Engineer: Which surface of the target does this nanobody cover? The target is a DUF448 domain-containing protein from Auritidibacter, possibly just one domain of it.

Target sequence: MGSRLPVRTCIGCRAQQETPNLVRCACDMTADTRFVVVDWQRKLPGRGAWIHPNTQCVRRAVKSGAFHRAFRTRVNAESLRAVEAEFSKVLGELNQGQESGSKI

Starting nanobody: QVQLQESGGGLVQPGGSLRLSCAASGSISRISSMGWYRQTPGNQRELVATINFPGNTDYADSLKGRFTISRENAENTVYLQMNSLKPEDTAIYYCKYFIISSDSPGVDYWGQGTQVTVSS

Analyst: It covers the N-terminal loop, the stretch around Pro20, the loops bearing Trp40 and Pro53, and the helix containing Leu94. Numbering is sequential along each chain, not by an antibody scheme. All structures and binding effects here are predicted by computation, not measured.

Engineer: In the binder's CDR2, Asp58 rests on target Leu5 and forms a salt bridge with Arg42. What does Asp58→Lys do?

Analyst: That candidate is far inferior to the start by the score. No reliable pose emerges, probably because a positive charge now faces Arg42.

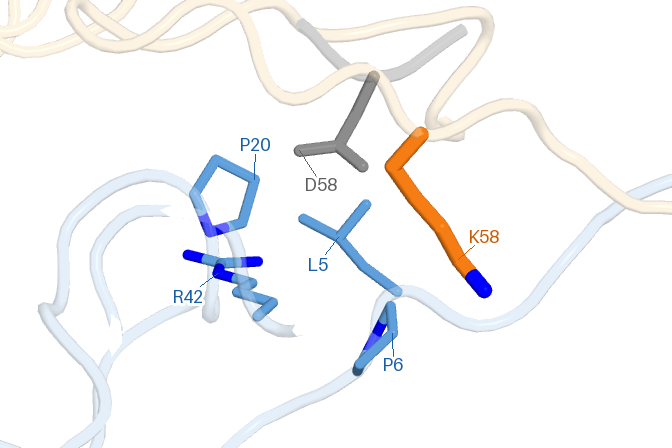
Asp58→Lys beside target Leu5, Pro20 and Arg42, with the old side chain gray, the new one orange and target residues blue. Here and below, any dashes link polar atoms that lie close in one sampled model; the discussion ignores those that don't recur across predictions.

Engineer: CDR1's Arg30 lies against target Leu91 and hydrogen-bonds to Asn95. What about Arg30→Ile?

Analyst: It is superior by the score and becomes the best design so far. Isoleucine contacts Leu91, Leu94 and Asn95, and its compact, nonpolar shape likely suits this helix face. In CDR3, Ser102 gains a backbone bond to target Thr55, while Ser101 loses one to Asn54.

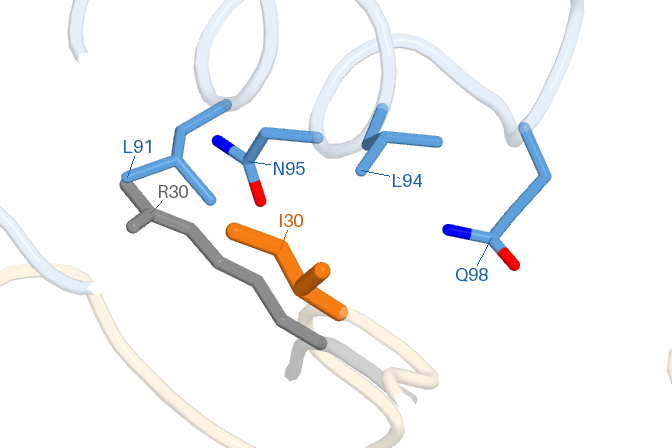
Arg30→Ile near target Leu91, Leu94 and Asn95.

Engineer: Keeping Ile30, what about Ser104→Gly in CDR3, where the backbone bonds to target Asn54?

Analyst: The candidate is level with the best design so far and is not kept. The bond survives, so the serine side chain seems dispensable.

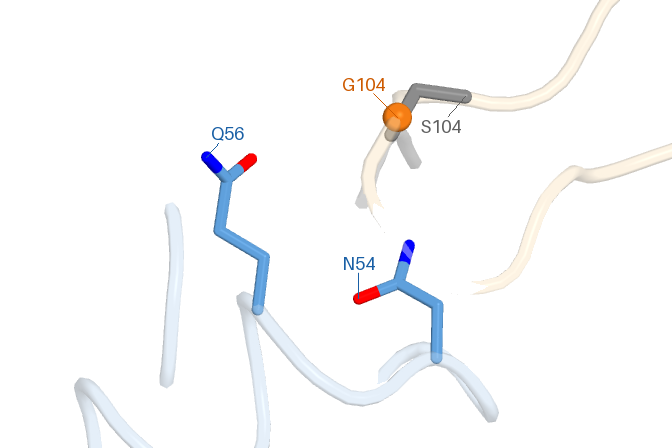
Ser104→Gly near target Asn54 and Gln56.

Engineer: CDR2's Pro54 sits against target Trp40, with a backbone bond to Gln41. And Pro54→Ala?

Analyst: By the score it is much inferior. Alanine keeps the bond but loses Trp40, suggesting that the proline ring's fit against the indole matters, perhaps along with its rigidity.

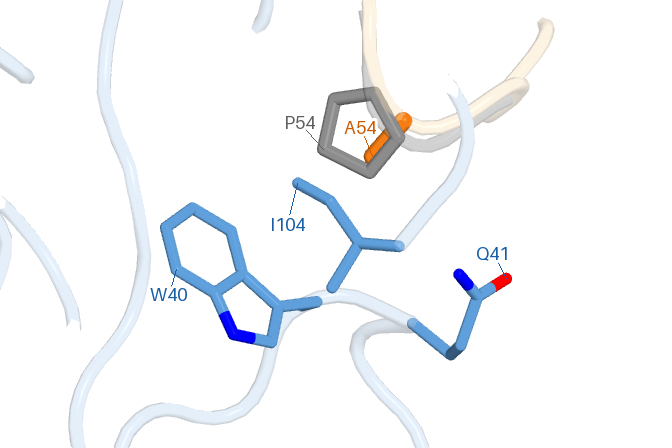
Pro54→Ala beside target Trp40 and Gln41.

Engineer: The binder's Ser102 has backbone bonds to target Thr55 and Gln56. How does Ser102→Glu fare?

Analyst: About equally, so serine stays. Glutamate holds Thr55, gives up Gln56, touches Leu91 and bonds to the backbone of Gly92, with no net predicted benefit.

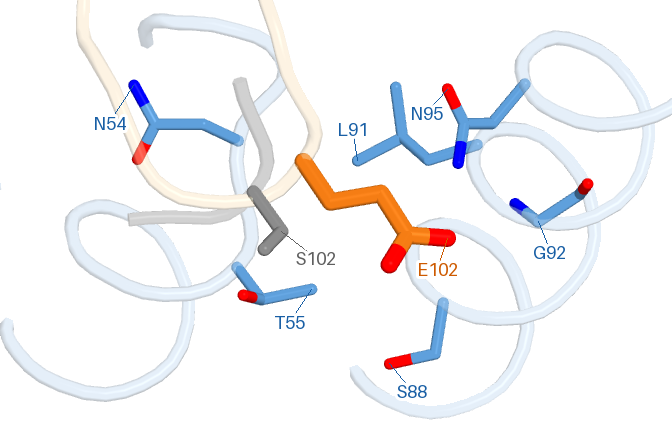
Ser102→Glu near target Thr55, Leu91 and Gly92.

Engineer: Asn52 in CDR2 leans on target Pro20. What follows from Asn52→Glu?

Analyst: The result is inferior by a wide margin, with no dependable pose. A longer, charged side chain may be hard to accommodate against that proline.

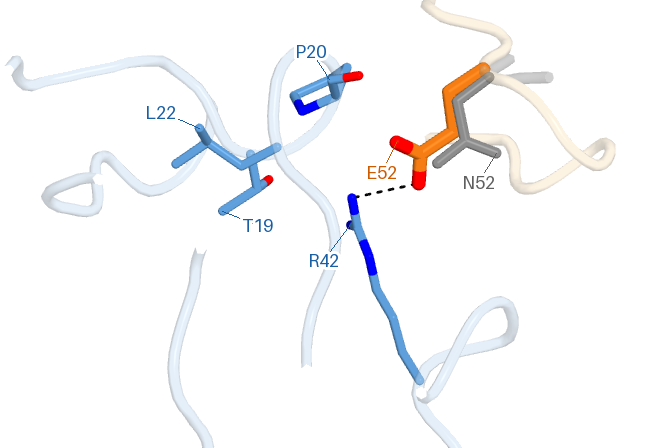
Asn52→Glu near target Pro20, Leu22 and Arg42.

Engineer: CDR3's Phe98 contacts target Gln17, Asn21 and His52. What about Phe98→His?

Analyst: The score rates it superior, making it the best design so far. Histidine touches only Asn21. Binder Ser32 gains a hydrogen bond to Asn21, and Asn52 one to Pro20's backbone, while Ser33 and Thr50 leave Pro20 and Tyr37 loses its bond to Glu18. The smaller, polar ring may let neighbouring loops settle differently.

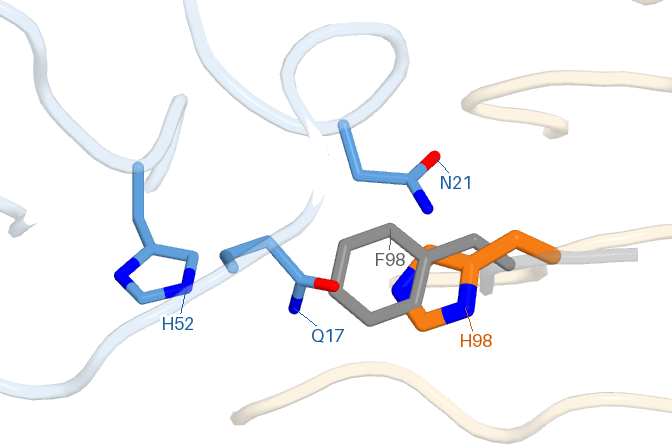
Phe98→His beside target Gln17, Asn21 and His52.

Engineer: With His98 carried forward, CDR1's Ser33 hydrogen-bonds to target Asn21. What does Ser33→Tyr do?

Analyst: It leaves the candidate far inferior. Tyrosine lies on Pro20 and Asn21, but the serine's bond disappears, as do binder Ser32's bond to Asn21 and Asn52's hold on Pro20. Although binder Ile31 gains a backbone bond to Gln98, the ring probably crowds this spot.

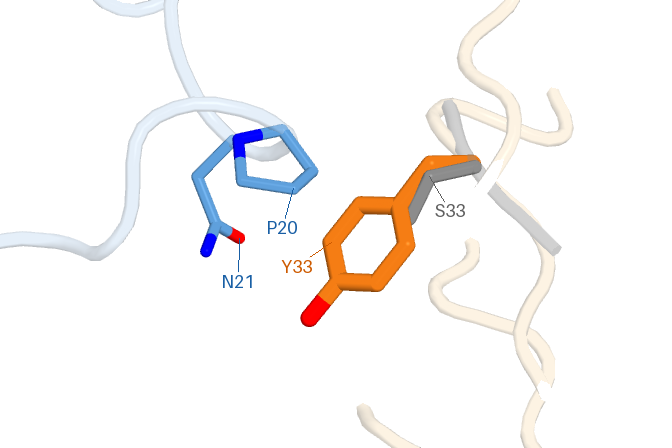
Ser33→Tyr beside target Pro20 and Asn21.

Engineer: CDR2's Asn56 bonds to the backbone of target Trp40 and touches Gln41 and Arg42. And Asn56→Glu?

Analyst: That one is markedly inferior by the score. Glutamate forms a salt bridge with Arg42 but loses the Trp40 bond, likely because it cannot donate a hydrogen bond as the amide does. Binder Ser32, Asn52 and Pro54 also lose bonds, and contacts regained at target Pro20 and Glu18 do not compensate.

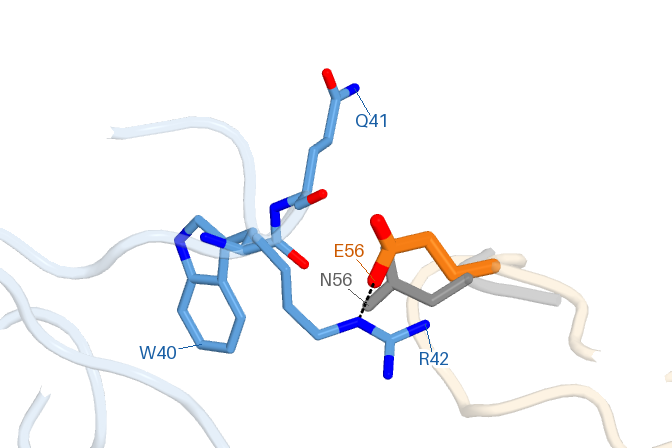
Asn56→Glu near target Trp40, Gln41 and Arg42.

Engineer: In the best design so far, Ile30 touches target Leu94 and Asn95. How about Ile30→Leu?

Analyst: Far inferior is how it scores. Leucine keeps only Leu94, and binder Ser102 loses a backbone bond to Thr55, though Ser33 reaches target Pro20 and Ile100 reaches Pro53. Where the side chain branches seems to matter.

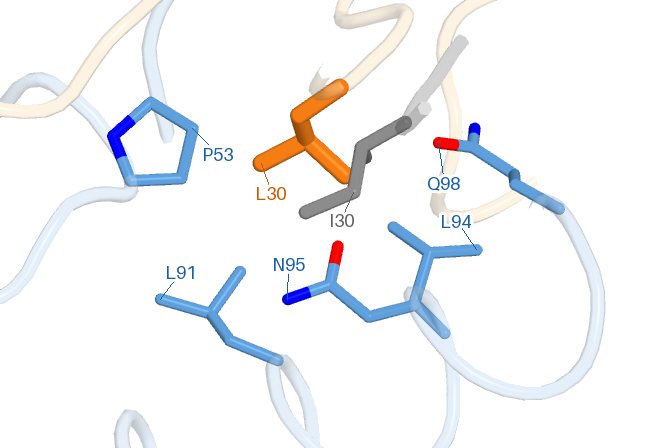
Ile30→Leu near target Leu91, Leu94 and Asn95.

Engineer: And Ile30→Met, against the same two helix residues?

Analyst: It is also greatly inferior. Methionine likewise keeps Leu94 and loses Asn95, while binder Ser33 picks up Pro20. Being nonpolar is apparently not enough.

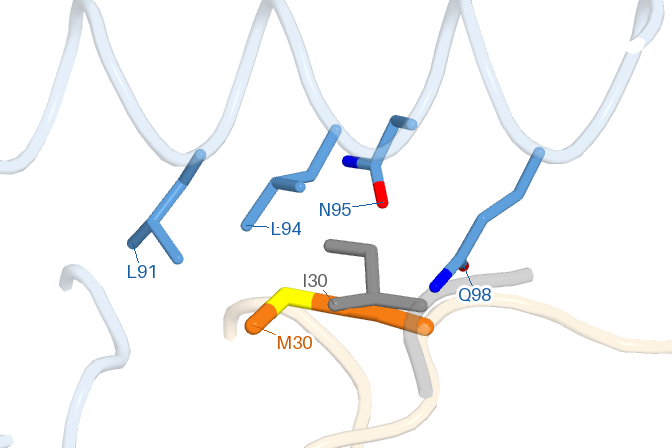
Ile30→Met near target Leu91, Leu94 and Asn95.

Engineer: Binder Ser102 now bonds through its backbone to target Thr55. What happens with Ser102→Gly?

Analyst: The score is essentially unchanged, and the edit is set aside. Glycine only grazes Asn54, while binder Ile30, Ser33 and Ile100 gain contacts with target Leu91, Pro20 and Pro53 respectively. Those may offset the lost bonds.

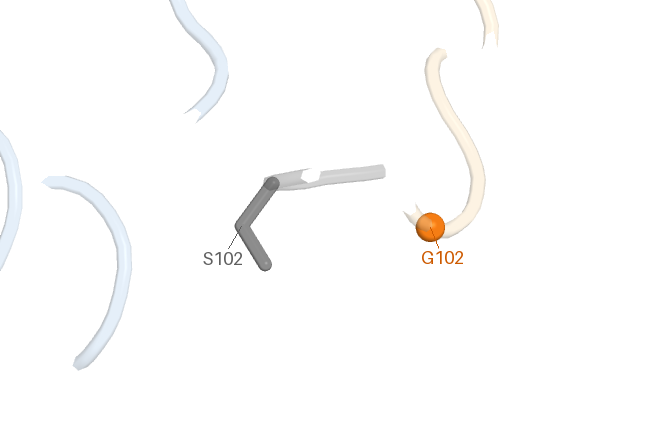
Ser102→Gly, with the old binder laid onto the new pose and no target residue close enough to draw.

Engineer: Back at Ile30, on target Leu94 and Asn95, what about Ile30→Thr?

Analyst: This candidate is inferior by a large margin. Threonine touches only Leu94, the pose moves, and binder Ser32 and Asn52 lose their bonds, despite new contacts from Ile31, Ser33 and Ile100. Threonine branches like isoleucine but is smaller and polar, so the site probably needs both shape and nonpolar bulk.

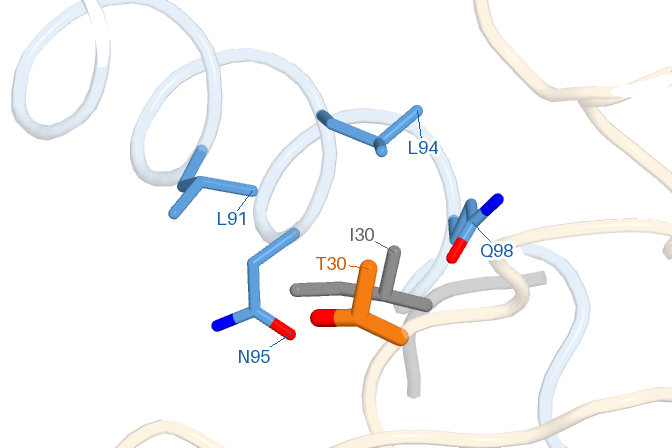
Ile30→Thr near target Leu91, Leu94 and Asn95.

Engineer: CDR1's Ser32 hydrogen-bonds to target Asn21. How does Ser32→Ile compare?

Analyst: It comes out superior by the score and is now the best design so far. Isoleucine nestles against Asn21 and Pro53, and binder Ser33 regains Pro20. Filling that space plausibly outweighs the lost hydrogen bond.

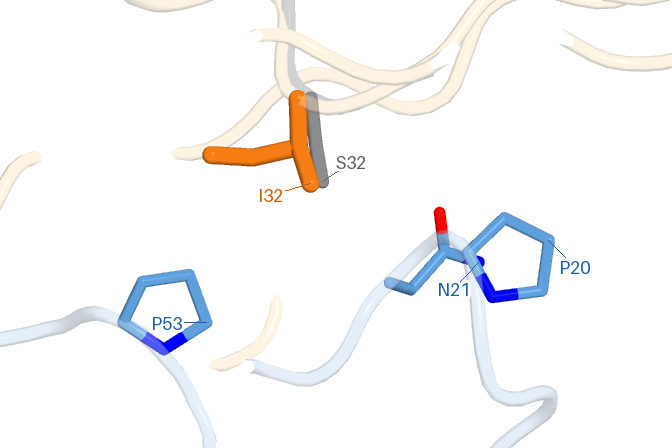
Ser32→Ile near target Pro20, Asn21 and Pro53.

Engineer: With Ile32 in place, binder Asn52 rests on target Pro20 and bonds to its backbone. What about Asn52→Asp?

Analyst: The score marks it as far inferior. Aspartate still touches Pro20 and gains a salt bridge with Arg42, but the backbone bond goes, the pose shifts, and binder Pro54 loses its bond to Gln41. Since glutamate also fares badly, the site seems to favor a neutral hydrogen-bond donor over an acid.

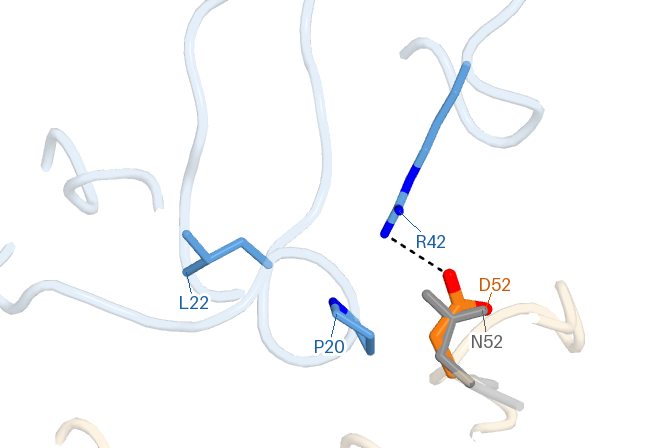
Asn52→Asp near target Pro20, Leu22 and Arg42.

Engineer: CDR1's Ser29 only brushes target Asn95 and Gln98. And Ser29→Thr?

Analyst: The two designs are comparable, so serine remains. Threonine is just as marginal, its extra methyl apparently finding little to touch.

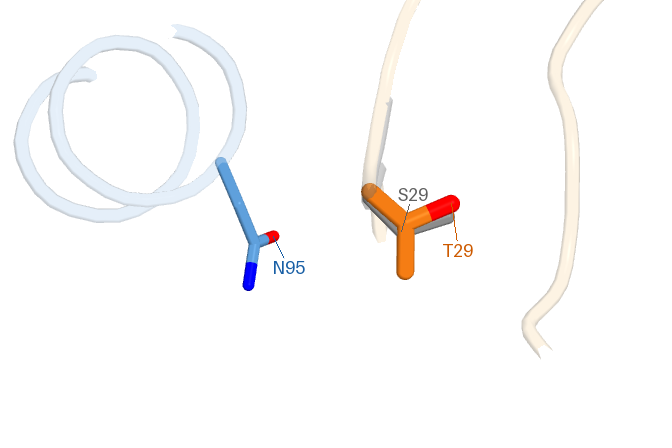
Ser29→Thr near target Asn95.

Engineer: Its neighbour Ile28 hardly reaches target Gln98. What does Ile28→Leu do?

Analyst: It makes no real difference to the score and is not adopted. Leucine also just skims Gln98, so shape likely matters little at this edge.

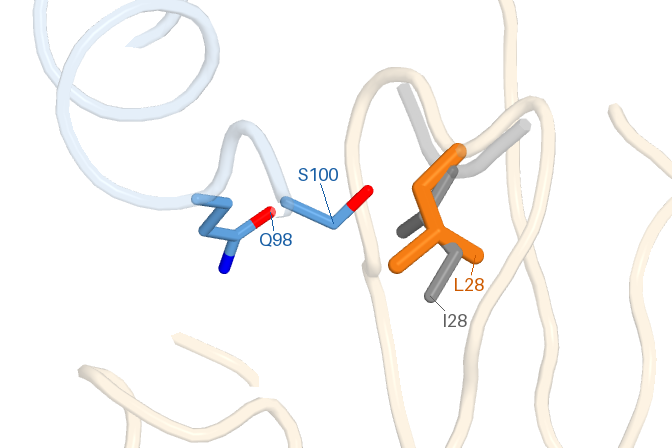
Ile28→Leu near target Gln98 and Ser100.

Engineer: CDR3's Pro105 lightly touches target Gln17 and Asn54. How about Pro105→Ala?

Analyst: It roughly ties with the best design so far, which stands. Alanine makes faint contact with those two and His52, suggesting this proline contributes little.

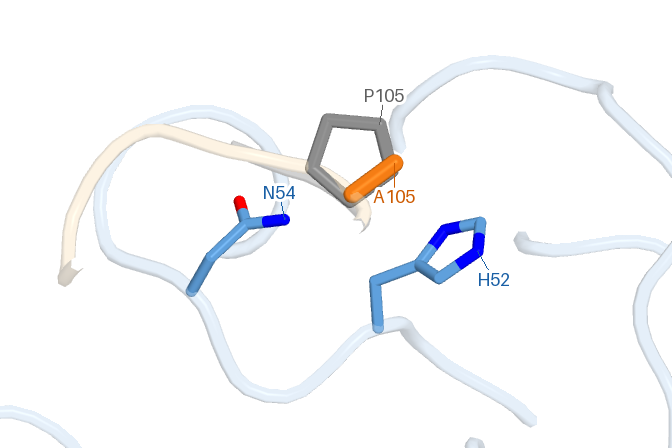
Pro105→Ala near target His52 and Asn54.

Engineer: Which design is best overall?

Analyst: The one carrying Arg30→Ile, Phe98→His and Ser32→Ile. By the score it is far superior to the start, and its interface is predicted with confidence.

Final nanobody: QVQLQESGGGLVQPGGSLRLSCAASGSISIIISMGWYRQTPGNQRELVATINFPGNTDYADSLKGRFTISRENAENTVYLQMNSLKPEDTAIYYCKYHIISSDSPGVDYWGQGTQVTVSS

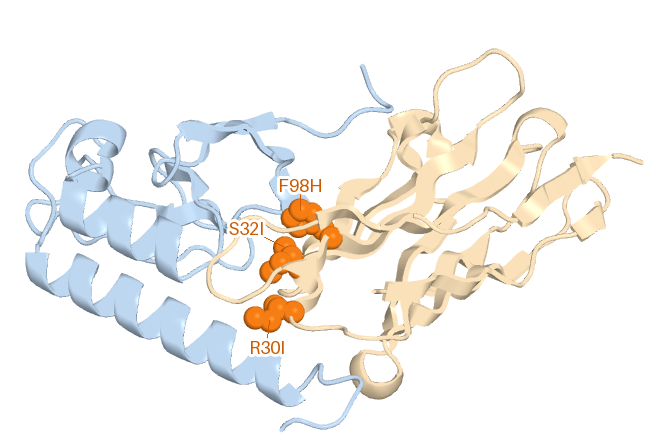
The whole final complex, with the target pale blue, the binder pale orange and side chains that differ from the start as orange spheres.

Engineer: So what does this target want from a binder?

Analyst: In CDR2, the predictions favor neutral amides at 52 and 56 bonding to the backbones of target Pro20 and Trp40, proline at 54 against Trp40, and an acid at 58 facing Arg42. In CDR1, they favor isoleucine at 30 against Leu94 and Asn95, isoleucine at 32 against Asn21 and Pro53, and a small residue such as serine at 33. In CDR3, histidine at 98 beside Asn21 is preferred to phenylalanine.

Binder Phe53 also lies among target Val23, Trp40, Pro53, Val90 and Leu94, Leu47 meets the N-terminal loop, and Lys96 pairs with Glu18, though no edit tests these. Binder positions 28, 29, 102, 104 and 105 tolerate the edits tried.

The predictions argue against lysine at 58, tyrosine at 33, alanine at 54, and leucine, methionine or threonine at 30. They also disfavor acids at 52 or 56, even when these form a salt bridge with target Arg42.